Engineer: How does a small helical protein hold on to a greasy surface with arginines at its edges? That is the problem at this site on a bacterial polyketide cyclase.

The target sequence is: MIPAPPRFRFHGEWLLERPRHDVHAQLVDLEHYPDWWPEVRAVASLGPDDARVLISSRLPWTLDLVLHAVSRELECLETTLSGDLDGVVRWRLEEAGEGTRLLFEQEVEVTGRLLGLASYAARPVLVWNHDRMVASAVARLRSAPWR

The starting minibinder, 72 residues long, is: SKAEEMKRILEQLPASIEALAKANEGGDPLLTEVIDLLKRIVHAVAPEFPDLDVKQEGNKFTAELTEAARNR

The two are predicted to dock like this:
Amino acid sequence: MIPAPPRFRFHGEWLLERPRHDVHAQLVDLEHYPDWWPEVRAVASLGPDDARVLISSRLPWTLDLVLHAVSRELECLETTLSGDLDGVVRWRLEEAGEGTRLLFEQEVEVTGRLLGLASYAARPVLVWNHDRMVASAVARLRSAPWR
Amino acid sequence: SKAEEMKRILEQLPASIEALAKANEGGDPLLTEVIDLLKRIVHAVAPEFPDLDVKQEGNKFTAELTEAARNR
């Protein structure tokens, strides 16, 4: 019997001292993610709402994903993922004084058999690695001046 | 500590590698690839935790706090 694909849910919340429109502008600009988000290795546009994205971390593989923009609202950026992972990523942005409360939600399944089986055995390491990648992005959102 | 938490996590992963290797004495190619990938994960992650001493002998890994970490 083949086990069901492993599913991951992630949440996060941060306070940033940048105005919401600045944080939104950086997050909505998927094409330039490789310029500031180290784990995002490459982005290629496939159309107005679609991009192919390669993600690499300390772990010994590169994730190959197609991202589809569902919402670009100031309050909520929602993107679906397909490819090596299937799922959804959502950033919610709330004003917090002159800064931004940033909320992160992600729900994904691992689609391939090799990574899927490895993910069952290595789940805590994969969670650790994911949290590290998101923290890396947030650090760059918190402190980076405009490029 | 973060090193103690990762030690616990890495100990579970090596135990899984050992169990999978024993289960894969028939040489299933997919399980062989999974085992190899898990070994690569251990080696990729270990340098991020200099307070852990991670050692490999075949399919067996151990993770122990370094002497410096234990003496803090």
């Amino acid at each position: 019997m083949i086990p069901a694909p492993p599913r991951f849910r992630f949440h996060g919340e941060w306070l940033l001292e940048r105005p919401r429109h600045d944080v939104h502008a950086q997050l909505v600009d998927l094409e330039h993610y490789p310029d500031w988000w180290p784990e995002v290795r490459a982005v290629a546009s496939l159309g107005p709402d679609d991009a192919r994205v390669l993600i690499s971390s300390r772990l010994p593989w590169t994730l190959d994903l197609v991202l589809h923009a569902v919402s670009r609202e100031l309050e909520c950026l929602e993107t679906t993922l397909s490819g090596d992972l299937d799922g959804v990523v959502r950033w919610r942005l709330e004003e917090a004084g002159e800064g931004t409360r940033l909320l992160f939600e992600q729900e994904v399944e691992v689609t391939g058999r090799l990574l899927g089986l490895a993910s069952y055995a290595a789940r805590p390491v994969l969670v650790w690695n994911h949290d590290r990648m998101v923290a890396s992005a947030v650090a760059r959102l918190r402190s980076a001046p405009w490029r | 500590s973060k090193a103690e938490e990762m030690k616990r996590i890495l100990e579970q992963l090596p135990a899984s590698i050992e169990a999978l290797a024993k289960a894969n004495e028939g040489g299933d190619p997919l399980l062989t690839e999974v085992i190899d990938l898990l070994k690569r994960i251990v080696h990729a992650v270990a340098p991020e935790f200099p307070d852990l001493d991670v050692k490999q002998e075949g399919n067996k890994f151990t993770a122990e706090l370094t002497e410096a970490a234990r003496n803090r």

Analyst: The target offers a helical stretch running from Arg113 to Arg132, with leucines, alanines, Val125 and Trp128 along it, beside a loop carrying Arg58, Leu59, Pro60 and Trp61. The binder lays its second helix across both, with help from its first. Every structure and outcome here is a computed prediction, untested by experiment. The starting design is the first incumbent, the design each variant is built on and compared with.

Engineer: Take Ala44Ser. The binder's Ala44, in the second helix, only grazes the target's Arg58 and Pro60.

Analyst: It ranks about the same, so the incumbent stays. Serine brushes the same residues, and its hydroxyl apparently adds little.

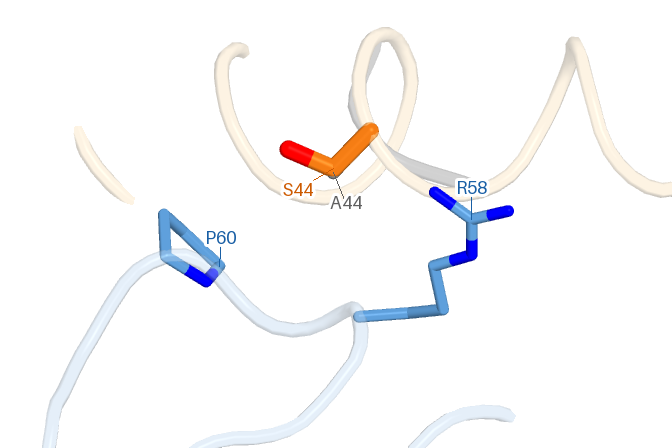
Ala44Ser beside the target's Arg58 and Pro60, with the old side chain gray, the new one orange and target residues blue. The close-ups each come from a single predicted structure, whose polar contacts are dashed; only those that persist from model to model count as bonds in the text.

Engineer: What about Val45Ile + Pro47Ala? Both are in the second helix, where Val45 rests on the target's Trp128 and Pro47 has no lasting target contact.

Analyst: The pair ranks better and becomes the incumbent. Ile45 reaches Val125 as well as Trp128, while Ala47 stays off the target. The binder's Leu13 gains Ala121 and its Leu37 gains Leu115, though its Leu30 loses Leu114. Isoleucine adds nonpolar surface, and alanine restores a backbone NH that may steady the helix, but this variant cannot separate those effects.

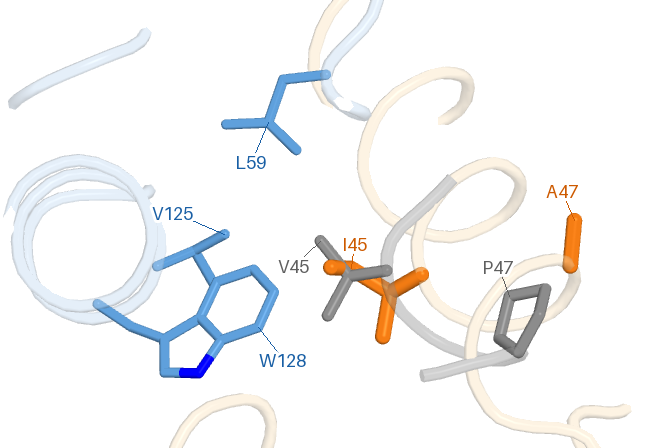
Val45Ile + Pro47Ala, with the target's Leu59, Val125 and Trp128.

Engineer: And Ala44Ser on this background? Ala44 still just skims the target's Arg58 and Pro60.

Analyst: The ranking is essentially unchanged, and alanine stays. Ser44 now sits against the target's Leu59, yet either small side chain seems to serve.

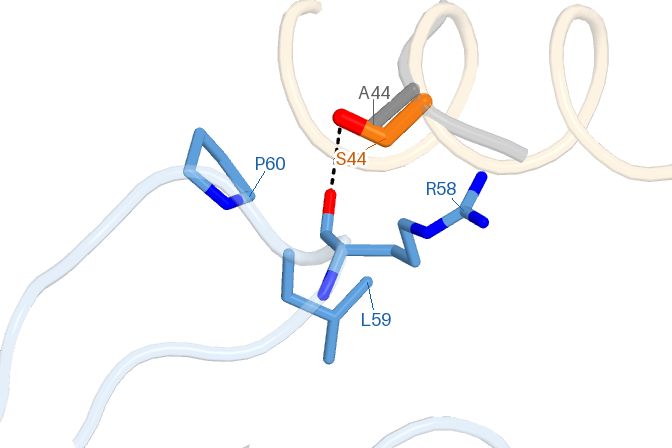
Ala44Ser near the target's Arg58, Leu59 and Pro60.

Engineer: Consider Ile9Val + Val34Met. Ile9, in the first helix, meets the target's Pro124, Val125 and Trp128. Val34, in the second, meets Leu114, Leu117 and Ala118.

Analyst: That ranks far worse, and the binder has no reliable placement. Valine may leave a gap, or methionine may crowd the target helix. Neither can be blamed separately.

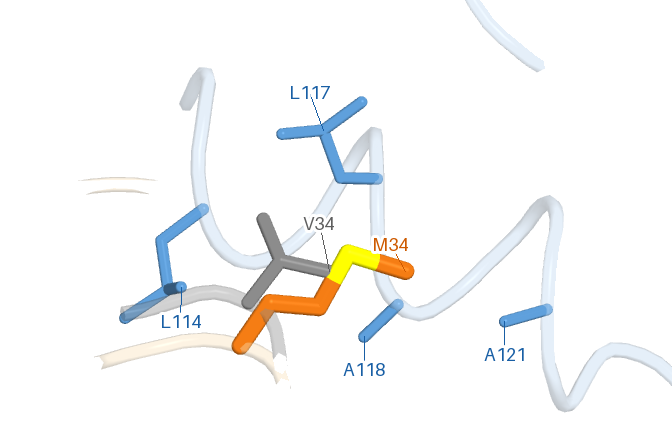
Val34Met with the target's Leu114, Leu117, Ala118 and Ala121.

Engineer: How does Ile41Glu + Phe49Ile fare? Ile41 lies against the target's Pro60 and Trp61, and Phe49, in the loop after the second helix, against Trp128.

Analyst: Far worse, with no dependable model of the complex. Burying a carboxylate among nonpolar rings is probably costly, and so might be losing the aromatic partner of Trp128. Their shares are unknown.

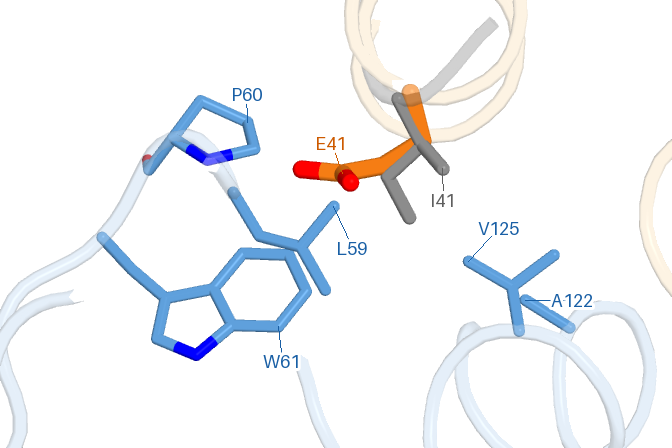
Ile41Glu, laid onto the earlier design's pose, with the target's Leu59, Pro60, Trp61, Ala122 and Val125.

Engineer: What does Ile45Val do alone? Ile45 contacts the target's Val125 and Trp128.

Analyst: It ranks level with the incumbent, so isoleucine is kept. Val45 makes only glancing contact with Val125. This variant differs from the start solely by Pro47Ala, which suggests that mutation supplied most of the earlier gain.

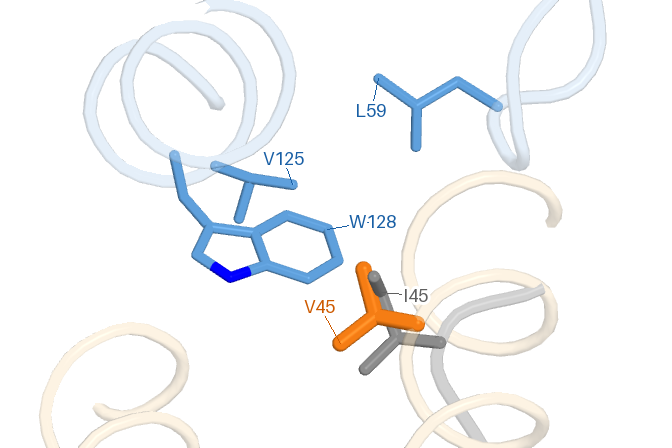
Ile45Val beside the target's Leu59, Val125 and Trp128.

Engineer: Then Glu33Tyr, in the second helix. Glu33 hardly reaches the target's Leu114.

Analyst: The variant ranks far worse, and its position on the target is uncertain. So faint an original contact doesn't explain the drop, although a bulky ring might disturb the packing nearby.

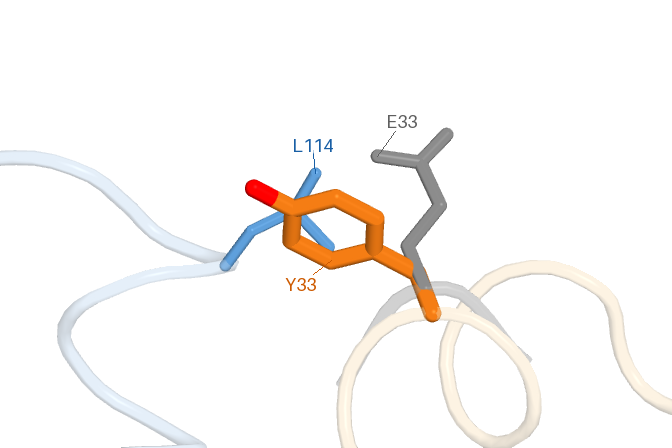
Glu33Tyr next to the target's Leu114.

Engineer: And Glu48Asn? At the end of the second helix, Glu48 lies against the target's Arg58 and forms a salt bridge with it.

Analyst: This ranks far worse, leaving no trustworthy arrangement of the chains. Asparagine is shorter and neutral, so it cannot keep the salt bridge. As the only mutation, it shows that this position matters, probably through charge and reach.

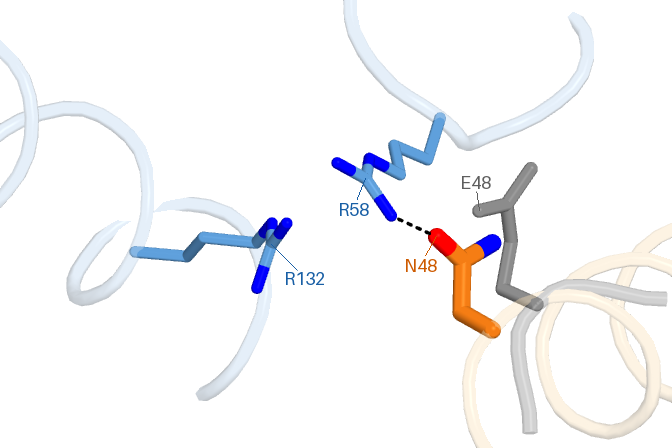
Glu48Asn with the target's Arg58 and Arg132.

Engineer: What of Pro14Phe? Pro14, in the first helix, makes no consistent contact with the target.

Analyst: It ranks better and is carried forward. Phe14 also stays clear of the target, while the binder's Ile45 gains Leu59 and its Leu13 loses Ala121. Those shifts don't obviously account for the gain. Removing a helical proline, or adding a ring that could pack within the binder, may stabilize the fold.

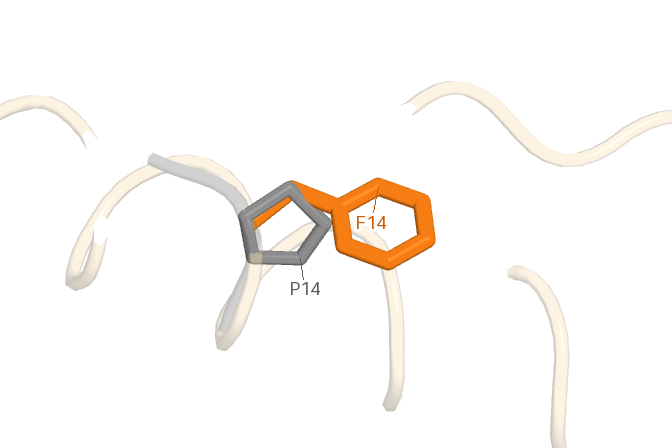
Pro14Phe, with no target residue close enough to be drawn.

Engineer: Take Leu38Phe. Midway along the second helix, Leu38 covers the target's Ala118 and Ala121.

Analyst: The result is far worse, and no convincing complex emerges. Alanines let a partner approach the target's backbone closely, and a rigid ring may not fit that shallow space.

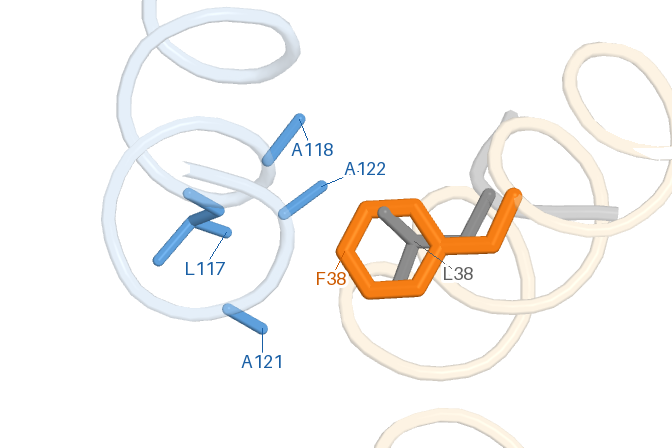
Leu38Phe facing the target's Leu117, Ala118, Ala121 and Ala122.

Engineer: And Leu38Met, replacing the same leucine over Ala118 and Ala121?

Analyst: It too ranks far worse. Met38 keeps Ala121 but loses Ala118, as does the binder's Leu37. The binder's Ser16 gains a hydrogen bond to the backbone of Ala121, evidently without compensating. Since both replacements are nonpolar, leucine's branched shape seems to be what counts.

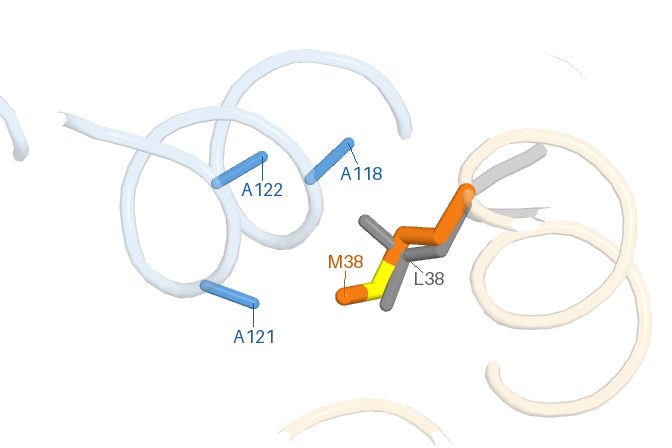
Leu38Met facing the target's Ala118, Ala121 and Ala122.

Engineer: How about Glu33Asp + Val34Pro? Glu33 grazes the target's Leu114, and Val34 nestles among Leu114, Leu117 and Ala118.

Analyst: Together they rank far worse. Asp33 still grazes Leu114, but Pro34 misses Ala118, and the binder's Leu30 loses Leu117. Both new residues are poor helix formers, so either could distort this stretch.

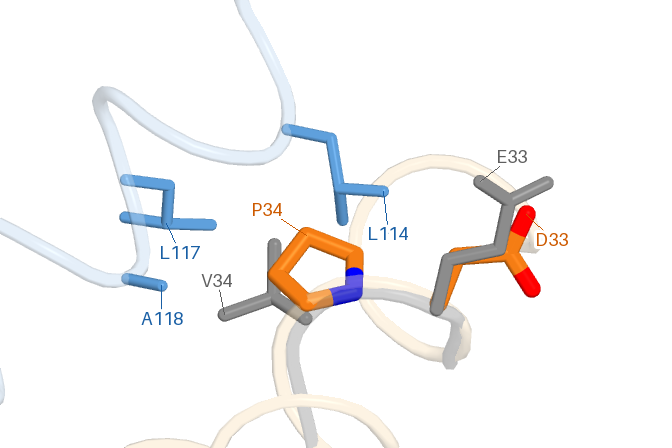
Glu33Asp + Val34Pro with the target's Leu114, Leu117 and Ala118.

Engineer: Consider Glu25Lys. Glu25 sits in the loop between the first two helices, without a regular target partner.

Analyst: The ranking barely moves, and glutamate stays. Lys25 finds no partner either, so the charge here seems to matter little.

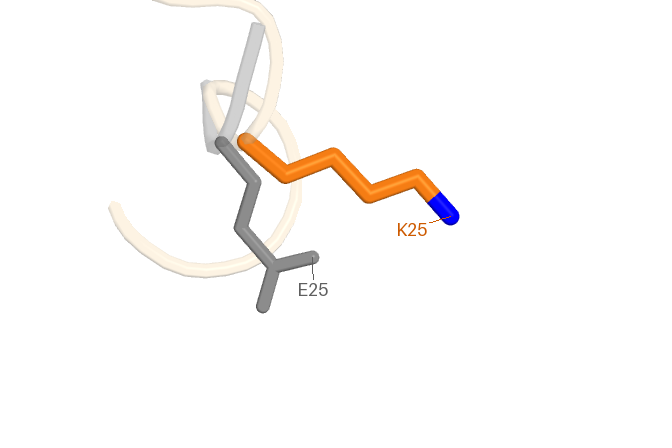
Glu25Lys, with no target residue near enough to show.

Engineer: What happens with Arg40Val? Arg40, in the second helix, leans on the target's Pro60 and hydrogen bonds to its backbone.

Analyst: It ranks worse. Val40 still touches Pro60, but its side chain cannot donate a hydrogen bond. Losing that link to the loop's carbonyl is a likely cause.

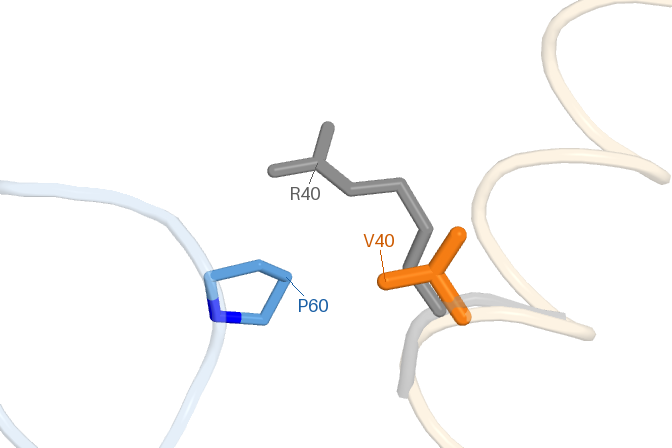
Arg40Val beside the target's Pro60.

Engineer: And Leu30Trp? Near the start of the second helix, Leu30 contacts the target's Leu117.

Analyst: That one ranks far worse. Trp30 meets Arg113 and Leu114 instead, and the binder's Val34 loses Ala118. The large indole may prop the helix away from the target.

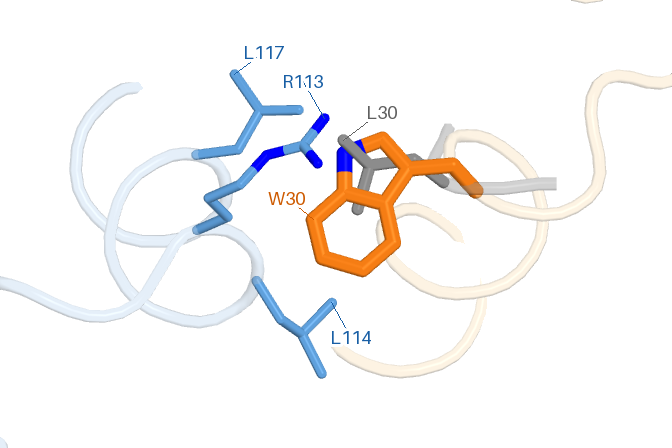
Leu30Trp with the target's Arg113, Leu114 and Leu117.

Engineer: Take Leu38Lys + Glu48Leu. Leu38 covers the target's Ala118 and Ala121, while Glu48 rests on Arg58 and forms salt bridges with it and Arg132.

Analyst: The combination ranks far worse, with no settled docking. It puts a charge on a nonpolar patch and removes the arginines' counter-charge. Both positions were sensitive to single mutations, so either change might suffice.

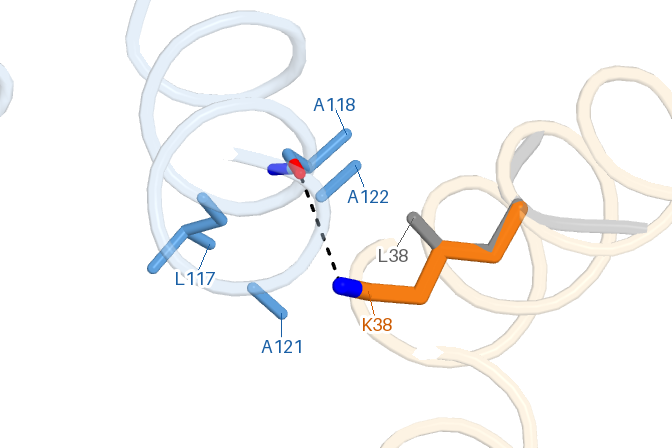
Leu38Lys facing the target's Leu117, Ala118, Ala121 and Ala122.

Engineer: What about Met6Gln + Arg40Ser? Met6, in the first helix, touches the target's Trp128, and Arg40 has its contact and backbone hydrogen bond with Pro60.

Analyst: They rank worse. Gln6 lets go of Trp128, and Ser40 touches Pro60 without the hydrogen bond. Elsewhere the binder's Gln12 gains Pro124, and its Ser16 hydrogen bonds to the backbone of Ala121. The decline fits what Arg40Val showed, but the cost of Met6Gln alone is unknown.

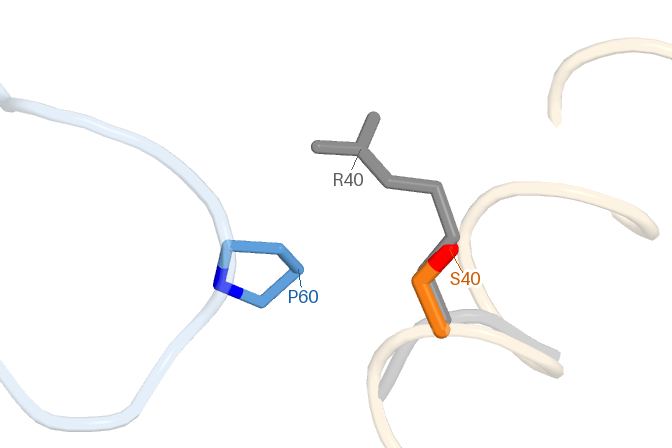
Arg40Ser beside the target's Pro60.

Engineer: How does Ile45Val fare with Phe14 present? Ile45 now contacts the target's Leu59, Val125 and Trp128.

Analyst: Here it ranks better and becomes the incumbent. Val45 only brushes those residues, but the binder's Leu13 gains Ala121, its Ala44 gains Leu59 and its Glu48 gains Trp128. The smaller side chain may let its neighbors settle closer. The same mutation was neutral before Pro14Phe, so any benefit appears to depend on the background.

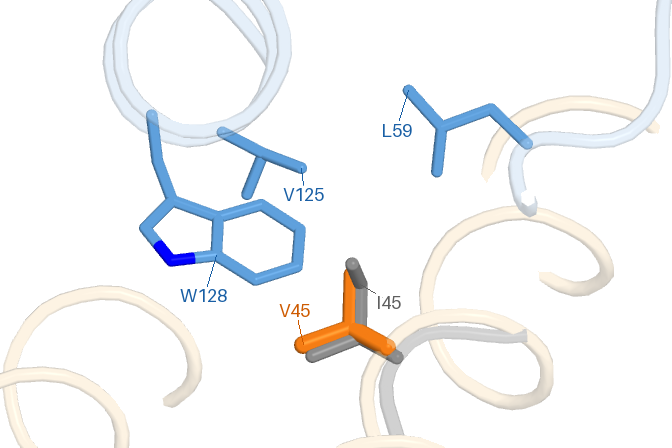
Ile45Val in the Phe14 background, with the target's Leu59, Val125 and Trp128.

Engineer: And Val34Asp? Val34 sits against the target's Leu114, Leu117 and Ala118.

Analyst: It ranks far worse. Asp34 forms a salt bridge with Arg113 and keeps Leu117, but gives up Leu114 and Ala118. The binder's Leu13, Leu30 and Leu37 also lose Ala121, Leu117 and Leu115, respectively. The new ion pair apparently cannot repay the disrupted nonpolar packing.

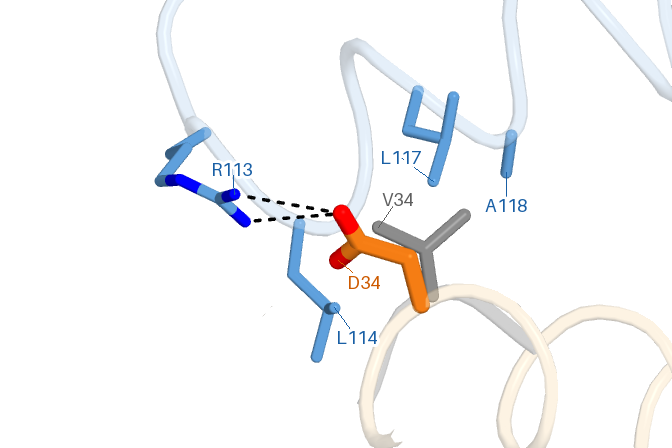
Val34Asp with the target's Arg113, Leu114, Leu117 and Ala118.

Engineer: Which design comes out best overall?

Analyst: The one carrying Pro14Phe + Pro47Ala, with position 45 back at valine. It ranks far better than the start, and its interface is predicted with confidence.

Its sequence is: SKAEEMKRILEQLFASIEALAKANEGGDPLLTEVIDLLKRIVHAVAAEFPDLDVKQEGNKFTAELTEAARNR

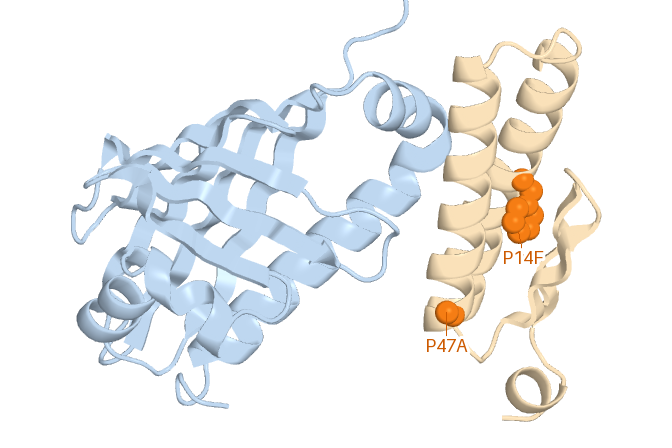
The final complex, with the target pale blue, the binder pale orange and side chains that differ from the start as orange spheres.

Engineer: So what does this target want from a binder?

Analyst: The predictions favor a closely fitted nonpolar helix face. The binder's Leu30, Val34, Leu37 and Leu38 cover the target from Leu114 to Ala121, and Ile41 meets Pro60, Trp61 and Val125. Met6 and Phe49 contact Trp128, while Ile9 and Leu13 cover Pro124, Ala121 and Ala122. Leucine is preferred at 30 and 38 and valine at 34. The evidence for 6, 9, 41 and 49 comes from paired mutations, and 13 and 37 are untested.

At the polar edge, the predictions favor Glu48 pairing with the target's Arg58 and Arg132, and Arg40 reaching the backbone of Pro60. Small residues suit 44, and valine suits 45 in the final background. They disfavor charges on the nonpolar face, aromatic bulk at 30, 33 or 38, and the helical prolines at 14 and 47. Neither retained mutation has a lasting target contact, so the predicted gains probably come from a binder that better supports the interface it already has.